User: What surface of the target does this nanobody cover? The target is a MerR-family transcriptional regulator from Bacillaceae, possibly just one domain of it.

Target sequence: MRIGEFIQVVHSTKDTVRHYEELGLIVPKRDSSYRSYQQKDVQDFQAIKEMQSLGLTLKEVQTFFEMKRTNGCGSDQLLQGVKLKLEKKRLEIQEQEKELKNKRLQVEGLISSLDRL

Starting nanobody: EVQLVESGGGLVQAGGSLRLSCAASGRTFIISYMGWFRQAPGKERTFVARINLGDGSTYYADSVKGRFTISRDNAKNTVYLQMNSLKPEDTAIYYCAAGSFLLSWLGLGYWGQGTQVTVSS

Structure prediction before any mutation:
Amino acid sequence: MRIGEFIQVVHSTKDTVRHYEELGLIVPKRDSSYRSYQQKDVQDFQAIKEMQSLGLTLKEVQTFFEMKRTNGCGSDQLLQGVKLKLEKKRLEIQEQEKELKNKRLQVEGLISSLDRL
Amino acid sequence: EVQLVESGGGLVQAGGSLRLSCAASGRTFIISYMGWFRQAPGKERTFVARINLGDGSTYYADSVKGRFTISRDNAKNTVYLQMNSLKPEDTAIYYCAAGSFLLSWLGLGYWGQGTQVTVSS
């Protein structure tokens, strides 16, 4: 499929797709003078969006793509490597939850103080 | 982990209908889609239908479009496959599948045990 159909299928924009291509995350096939997007590109795009929604940076996403290229889809080495990175991400998210809870309590206290005005 | 339990398979005459169900349990918050695959005797497993649990969008194989409908319950833990106008060619073991886009990208997914659908002429 061409870029116009691809952006509709993945519910995104041309600028986003181009950005992923510049990063080497999406590598469409060339069909003569234009880029041809395949079902593999849809799967890659959807995986990138899910990783980012979990809080992974594009740099971390690139690391996952490098690991998949090197170790192969479904390999124990890939799965253990991704698991290790996600364990680190879990700890980062847990710390963010703690920080947000503390901020919420501070805002609630300020609101309470203003009720006396 | 996620567990998938299928039900609703059986024997039916050509032109008849069946409704398959698949209930997901366990860590269901990690799945982003559910769907159905089928495997005819001596054939490779093939895609039938998929539903995105986030936005409710559906996708069907060409061989079942207009005859089969995938849907979900309000809790998004159970999906259904309504199979109408059944043909002998629809005879297969039907597997429920679930996954996330990341898990599928890694080559992983969750599968049920399968339920037999037999369509007699």

Advisor: It covers a largely helical patch, with polar Asp44, Gln46 and Glu50 near hydrophobic Met51, Phe64, Phe65, Leu78, Leu79 and Val82. The nanobody reaches it through CDR3. Numbering is sequential along each chain, not an antibody scheme. However believable, the structures and binding effects here are all computed rather than measured.

User: Call the best design so far the template, and make every change on it. In CDR3, Ser100 hydrogen-bonds to target Glu50, Leu106 packs against target Leu78, Leu79 and Val82, and Leu108 against Leu79. Up, down or flat after serine 100 to asparagine, leucine 106 to alanine and leucine 108 to phenylalanine?

Advisor: Far down, by prediction. Asn100 keeps the hydrogen bond, but Ala106 reaches only Leu78 and Phe108 finds no stable contact. Thinner hydrophobic packing is a plausible cause, despite some new contacts elsewhere.

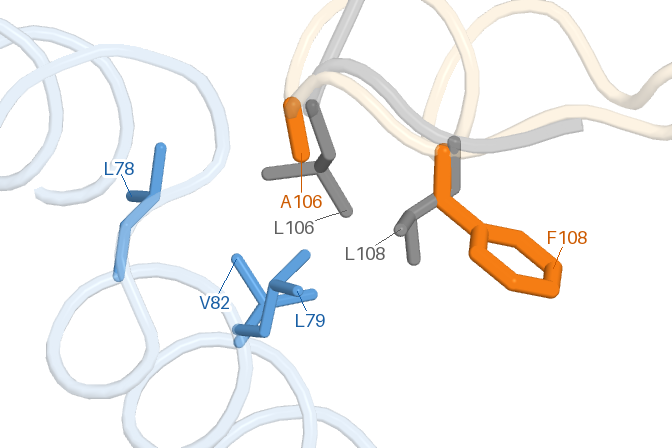
Leucine 106 to alanine and leucine 108 to phenylalanine near target Leu78, Leu79 and Val82, with old side chains gray, new ones orange and the target blue. Each close-up shows one of several predicted models, with close polar atoms joined by dashes; the text goes by what most predictions agree on, which may be fewer bonds.

User: Binder Phe101 lies against target Gln46 and Glu50, Gly107 grazes target Cys73, and Leu108 meets Leu79. What happens with phenylalanine 101 to tyrosine, glycine 107 to serine and leucine 108 to aspartate?

Advisor: Predicted binding deteriorates. Tyr101 keeps the same contacts and Ser107 only brushes the target. Asp108 loses Leu79, probably because a carboxylate is a poor partner for leucine.

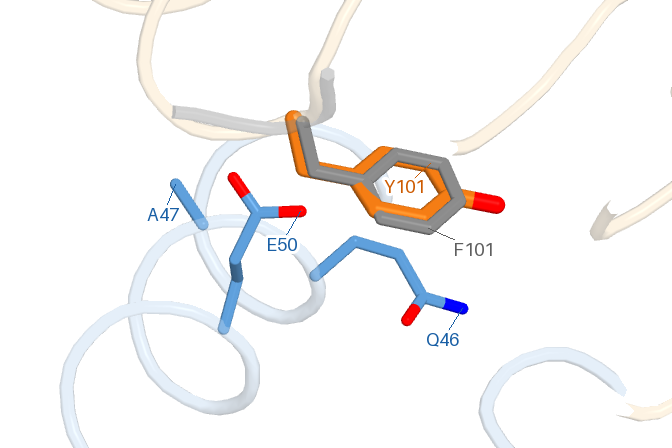
Phenylalanine 101 to tyrosine, with target Gln46, Ala47 and Glu50.

User: I'm worried that serine 100 to leucine alone might wreck binding, given serine's hydrogen bond to target Glu50. Should I be?

Advisor: Yes, binding is predicted to worsen sharply. Leucine touches Glu50 but cannot donate a side-chain hydrogen bond, and binder Phe101 stops packing there too. A small polar group seems to suit this spot.

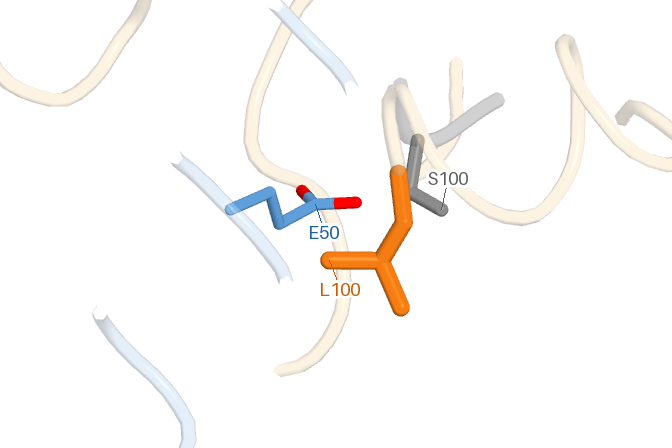
Serine 100 to leucine, with target Glu50.

User: Quick check on isoleucine 31 to leucine, in CDR1, which has no lasting target contact: gain, loss or wash?

Advisor: A predicted gain, and this becomes the template. Leu31 makes no lasting contact either, so the interface doesn't explain it.

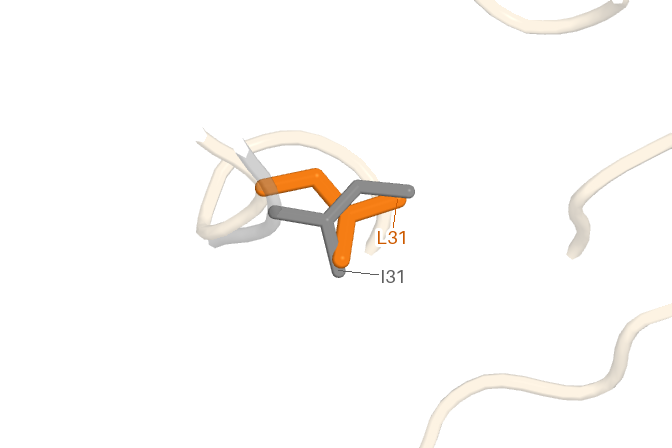
Isoleucine 31 to leucine, with no target residue near enough to draw.

User: In CDR2, Ser57 grazes target His11. Phe101 rests on target Gln46 and Glu50, and Leu108 on Leu79. Up, down or flat after serine 57 to asparagine, phenylalanine 101 to tyrosine and leucine 108 to proline?

Advisor: Well down in the prediction. Binder Asn57 and Tyr59 now pack against His11, and Tyr101 keeps its partners, but Pro108 loses Leu79. That loss, or proline's constraint on the loop, may outweigh the additions.

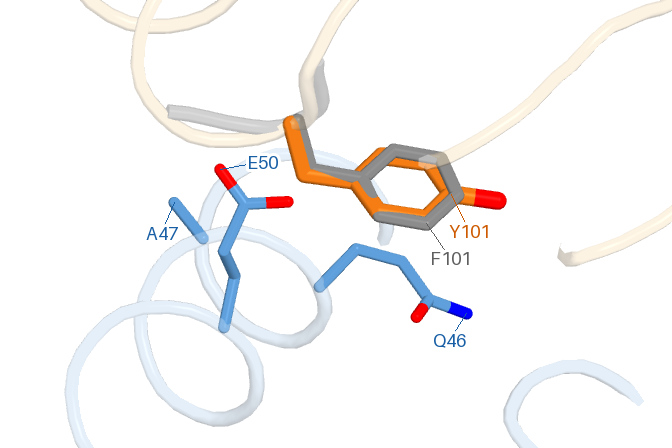
Phenylalanine 101 to tyrosine, beside target Gln46, Ala47 and Glu50.

User: Binder Trp105 hydrogen-bonds to target Asp44 and nestles among Ala47, Met51, Phe64, Phe65 and Lys68. Ser100 bonds to target Glu50, and Leu106 covers Leu78, Leu79 and Val82. What happens with serine 100 to threonine, tryptophan 105 to tyrosine and leucine 106 to tyrosine?

Advisor: Predicted binding deteriorates badly, and no reliable placement of the nanobody emerges. Altering several anchors together may be too much, but the blame can't be divided.

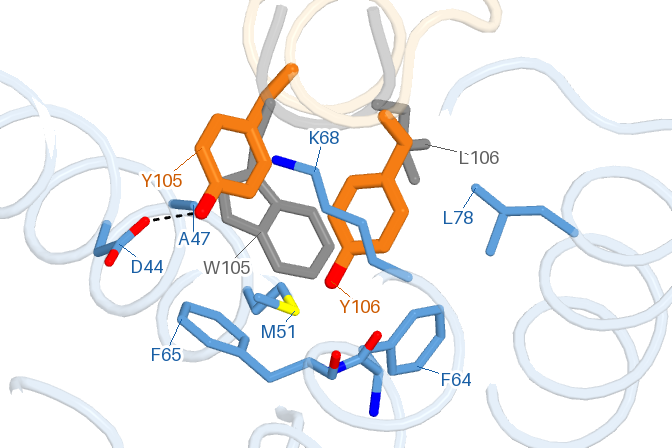
Tryptophan 105 and leucine 106 to tyrosine, with target Asp44, Met51, Phe64, Phe65 and Leu78.

User: Should I worry about phenylalanine 101 to isoleucine, tryptophan 105 to lysine and glycine 107 to alanine? The old residues meet target Gln46 and Glu50, the pocket beside Asp44, and the edge of Cys73, respectively.

Advisor: Yes, binding is predicted to be far worse, with no trustworthy pose. Lysine in place of a broad ring would plausibly leave the largely hydrophobic pocket underfilled, though the other changes may contribute.

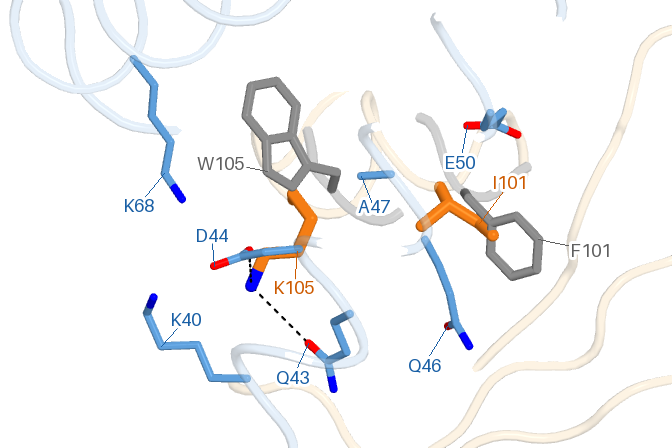
Tryptophan 105 to lysine and phenylalanine 101 to isoleucine, with target Asp44, Gln46, Glu50 and Lys68.

User: Binder Tyr33 and Leu103 have no stable target contact, while Leu106 covers target Leu78, Leu79 and Val82. Tyrosine 33 to leucine, leucine 103 to isoleucine and leucine 106 to isoleucine: gain, loss or wash?

Advisor: A computed gain, and all three enter the template. Ile106 keeps a backbone hydrogen bond to target Gly74 but packs only against Leu78, and the other two remain out of contact. Binder Ser32 loses a hydrogen bond to target Glu50. However, CDR2 now engages: Arg50 hydrogen-bonds to target Gln39, Tyr59 packs against it, and Asp55 bonds to target His11. That wider footprint may explain the gain, which no single change can claim.

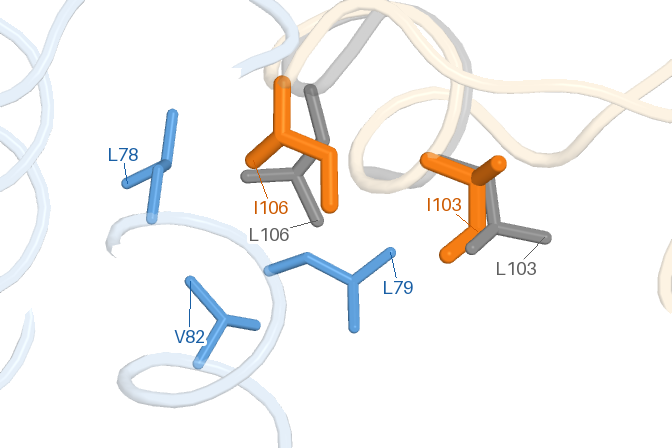
Leucine 106 and leucine 103 to isoleucine, with target Leu78, Leu79 and Val82.

User: Ser100 and the backbone of Leu102 bond to target Glu50. Leu102 also touches target Met51, Phe64 and Leu86, and Ile106 touches Leu78. Up, down or flat after serine 100 to tyrosine, leucine 102 to phenylalanine and isoleucine 106 to arginine?

Advisor: Steeply down, as modelled, without a dependable pose. Larger rings may crowd the helix, and arginine brings charge to a hydrophobic patch.

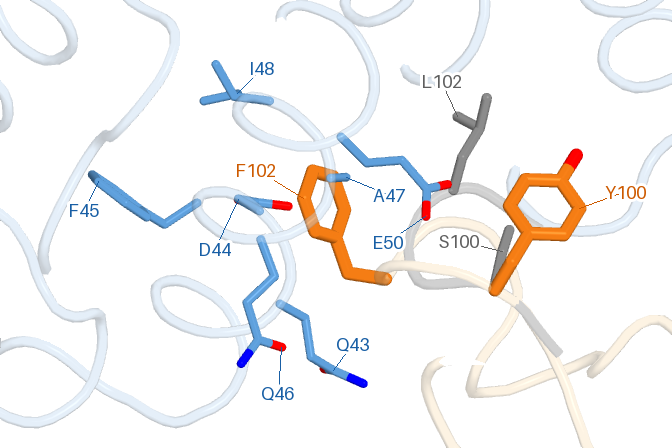
Leucine 102 to phenylalanine and serine 100 to tyrosine, laid onto the template's pose near target Gln46, Ala47 and Glu50.

User: Binder Tyr59 leans on target Gln39, Ile106 on Leu78 and Leu108 on Leu79. What happens with tyrosine 59 to methionine, isoleucine 106 to proline and leucine 108 to alanine?

Advisor: Predicted binding falls a long way, and the pose becomes uncertain. Proline lacks a backbone NH and could disturb the bond to target Gly74, while alanine offers little to pack with.

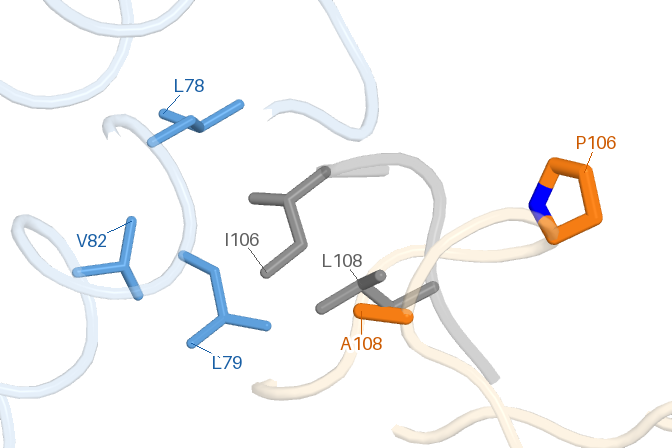
Isoleucine 106 to proline and leucine 108 to alanine, laid onto the template's pose near target Leu78, Leu79 and Val82.

User: Phe101 sits against target Gln46 and Glu50. Might phenylalanine 101 to arginine, by itself, wreck binding?

Advisor: Yes, a large drop is predicted. Arginine keeps those contacts and even hydrogen-bonds to Gln46, and binder Ser32 regains Glu50. But the CDR2 hydrogen bonds to target Gln39 and His11 disappear. Perhaps the phenyl ring helps seat the whole nanobody.

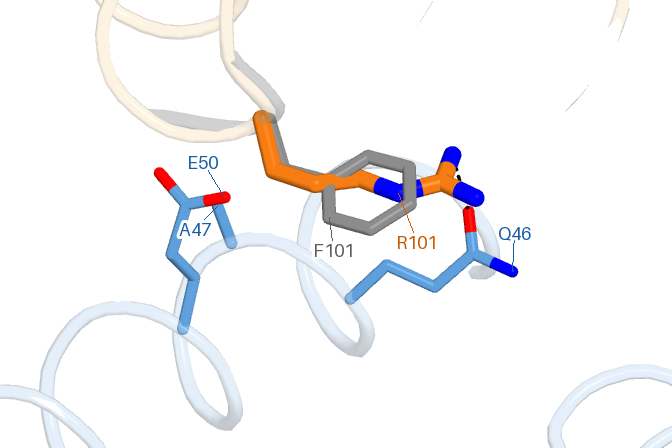
Phenylalanine 101 to arginine, with target Gln46, Ala47 and Glu50.

User: Ser100 bonds to target Glu50, Gly107 skims Cys73 and Gly74, and Leu108 meets Leu79. Serine 100 to tyrosine, glycine 107 to glutamine and leucine 108 to proline: gain, loss or wash?

Advisor: A heavy predicted loss, with no convincing pose. Added bulk at 100 and 107 and a stiffer backbone at 108 could each distort CDR3.

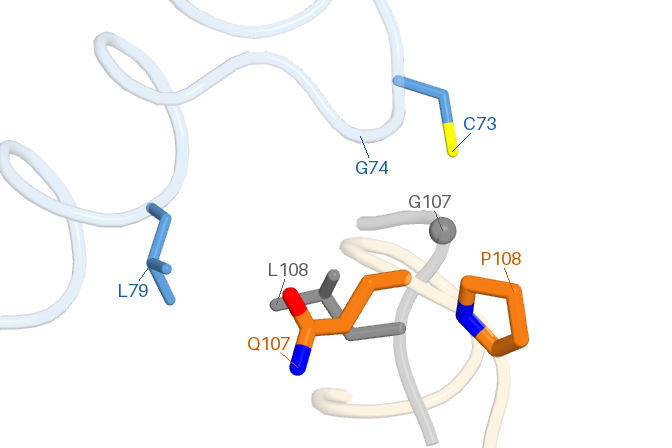
Glycine 107 to glutamine and leucine 108 to proline, with target Cys73, Gly74 and Leu79.

User: Ile106 touches target Leu78, Gly107 skims Cys73 and Gly74, and Leu108 touches Leu79. Up, down or flat after isoleucine 106 to leucine, glycine 107 to methionine and leucine 108 to alanine?

Advisor: Far down, the predictions say. Leu106 adds target Val82, and Met107 takes over Leu79 from position 108. Yet CDR2 lets go of target Gln39 and His11, suggesting that this repacking shifts the nanobody.

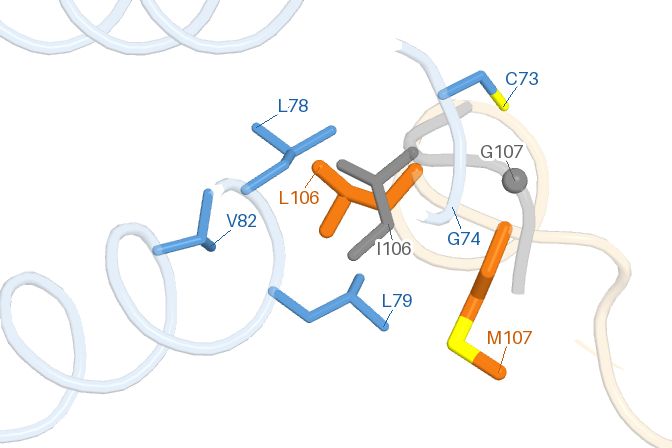
Isoleucine 106 to leucine and glycine 107 to methionine, with target Gly74, Leu78, Leu79 and Val82.

User: Binder Arg50 bonds to target Gln39, Ser100 to target Glu50, and Ile106 packs against Leu78. What happens with arginine 50 to tyrosine, serine 100 to asparagine and isoleucine 106 to valine?

Advisor: Binding is expected to deteriorate greatly. Tyr50 loses Gln39, and Asn100 touches Glu50 without bonding. Val106 adds target Leu79, and new hydrogen bonds form elsewhere, but they apparently don't replace those lost.

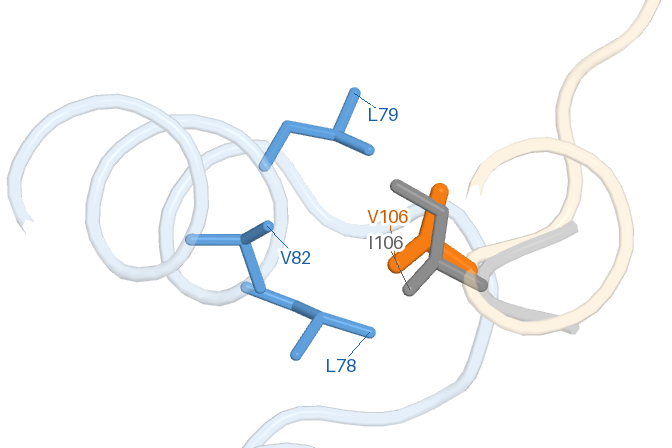
Isoleucine 106 to valine, with target Leu78, Leu79 and Val82.

User: Binder Ser32 only grazes target Glu50, and Ser104 and Gly109 make no lasting contact. Should I worry about serine 32 to lysine, serine 104 to alanine and glycine 109 to serine?

Advisor: No, they are predicted to enhance binding, and all three join the template. Lys32 still only grazes Glu50, the other two stay clear, and binder Ile106 gains target Val82. Lysine's charge near glutamate or a steadier CDR3 might help, but the contacts don't settle it.

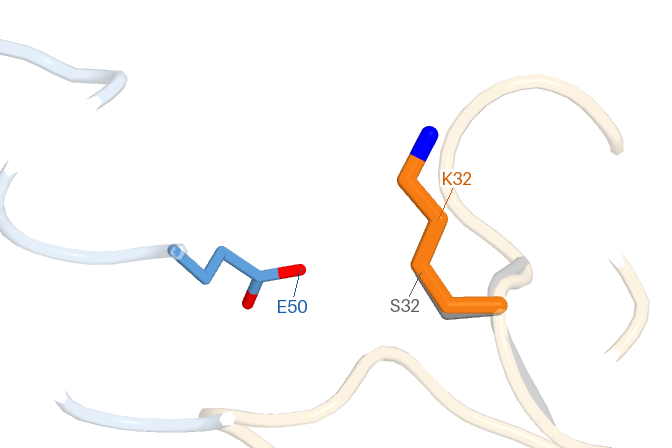
Serine 32 to lysine, with target Glu50.

User: Binder Arg50 and Tyr59 hold target Gln39, and Phe101 lies on target Gln46 and Glu50. Arginine 50 to asparagine, tyrosine 59 to leucine and phenylalanine 101 to leucine: gain, loss or wash?

Advisor: A large computed loss. Both leucines keep their partners, but Asn50 loses Gln39, probably being too short. The leucines may also pack less well than the rings.

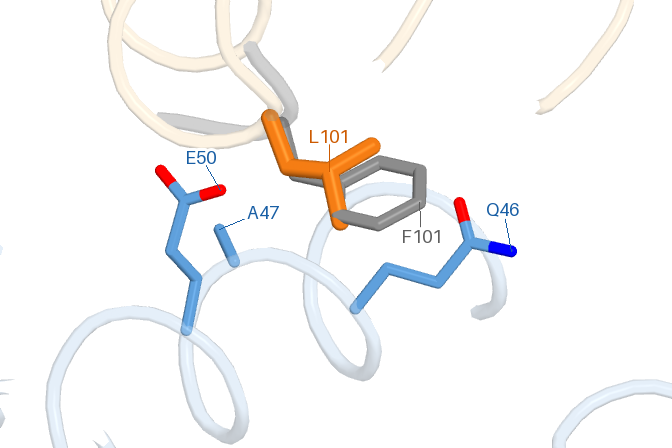
Phenylalanine 101 to leucine, with target Gln46, Ala47 and Glu50.

User: Phe101 also bonds to target Glu50 through its backbone. Up, down or flat after just phenylalanine 101 to proline?

Advisor: Sharply down in the model. Pro101 keeps only target Gln46, and binder Arg50 loses target Gln39. Proline has no backbone NH to offer Glu50, which likely adds to the cost of losing the aromatic ring.

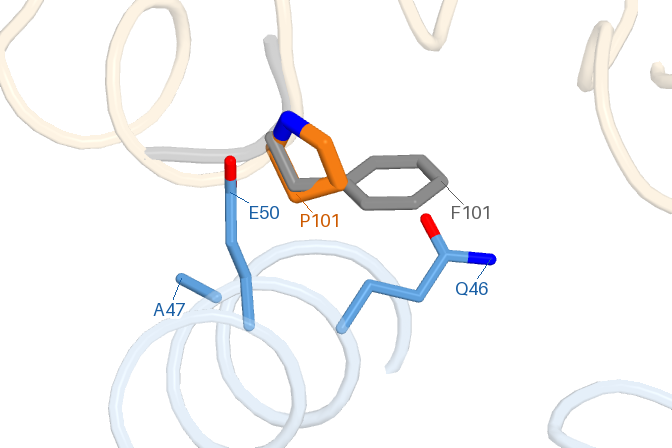
Phenylalanine 101 to proline, with target Gln46, Ala47 and Glu50.

User: Binder Arg50, Asp55 and Trp105 hydrogen-bond to target Gln39, His11 and Asp44, respectively, and Trp105 fills its pocket. What happens with arginine 50 to threonine, aspartate 55 to tyrosine and tryptophan 105 to tyrosine?

Advisor: Predicted binding deteriorates. Those hydrogen bonds all go, though Tyr55 still packs against His11. Tyr105 stays in the pocket but misses target Met51 and Phe64, so the smaller ring appears to be only a partial substitute.

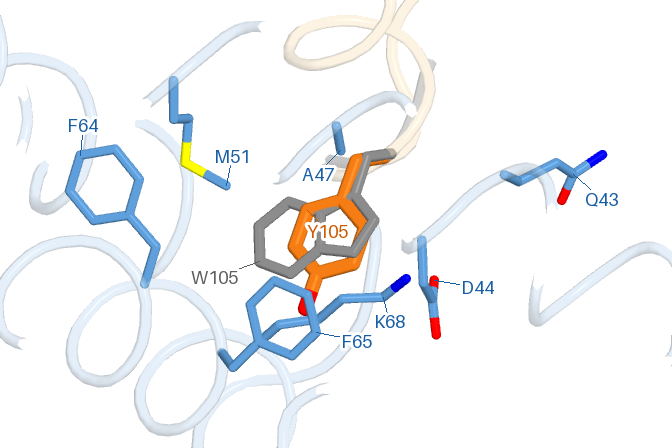
Tryptophan 105 to tyrosine, with target Asp44, Met51, Phe64, Phe65 and Lys68.

User: Tyr59 touches target Gln39, Phe101 touches Gln46 and Glu50, and Leu102 touches Met51 and Leu86. Should tyrosine 59 to leucine, phenylalanine 101 to leucine and leucine 102 to histidine worry me?

Advisor: Yes, binding is predicted to worsen greatly, and no credible pose remains. Polar histidine may suit Met51 and Leu86 poorly, but its effect isn't isolated.

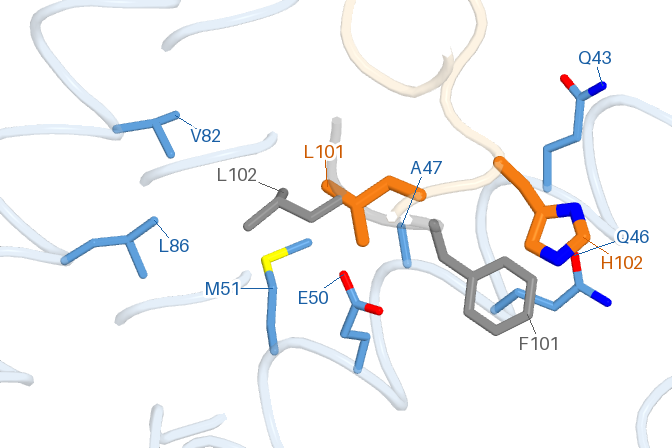
Leucine 102 to histidine and phenylalanine 101 to leucine, laid onto the template's pose near target Glu50, Met51 and Leu86.

User: Which design is best overall?

Advisor: The template carrying Leu31, Lys32, Leu33, Ile103, Ala104, Ile106 and Ser109. It is predicted to bind far better than the start, with a confidently modelled interface.

Final sequence: EVQLVESGGGLVQAGGSLRLSCAASGRTFILKLMGWFRQAPGKERTFVARINLGDGSTYYADSVKGRFTISRDNAKNTVYLQMNSLKPEDTAIYYCAAGSFLIAWIGLSYWGQGTQVTVSS

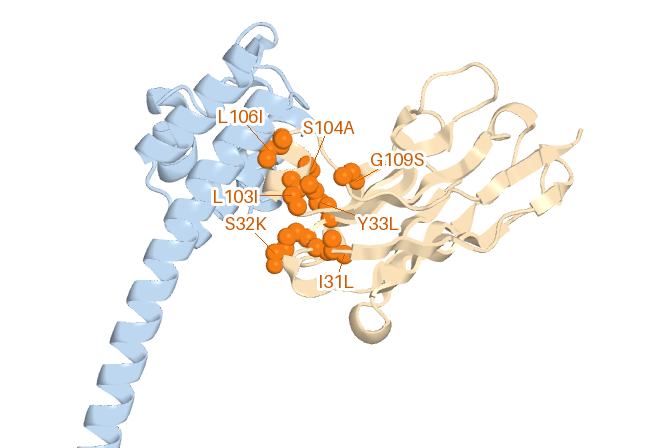
The whole final complex, with the target pale blue, the binder pale orange and side chains that differ from the start as orange spheres.

User: So what does this target want from a binder?

Advisor: The predictions favor a CDR3 with small, polar Ser100 bonding to target Glu50, helped by the backbone at 101 and 102. They favor phenylalanine at 101 against target Gln46 and Glu50, and tryptophan at 105 to fill the pocket and bond to target Asp44. Aliphatic side chains suit the hydrophobic surface: binder Leu102 on Met51 and Leu86, Ile106 on Leu78 and Val82, and Leu108 on Leu79. In CDR2, Arg50 and Tyr59 hold target Gln39, and Asp55 holds target His11.

The predicted gains come mostly with changes beside these anchors, though many residues are tested only in combination. The predictions argue against bulk at 100, replacing the rings at 101 and 105, proline in the contacting stretch of CDR3, charge on the hydrophobic patch, and local contacts gained at the expense of CDR2's hold.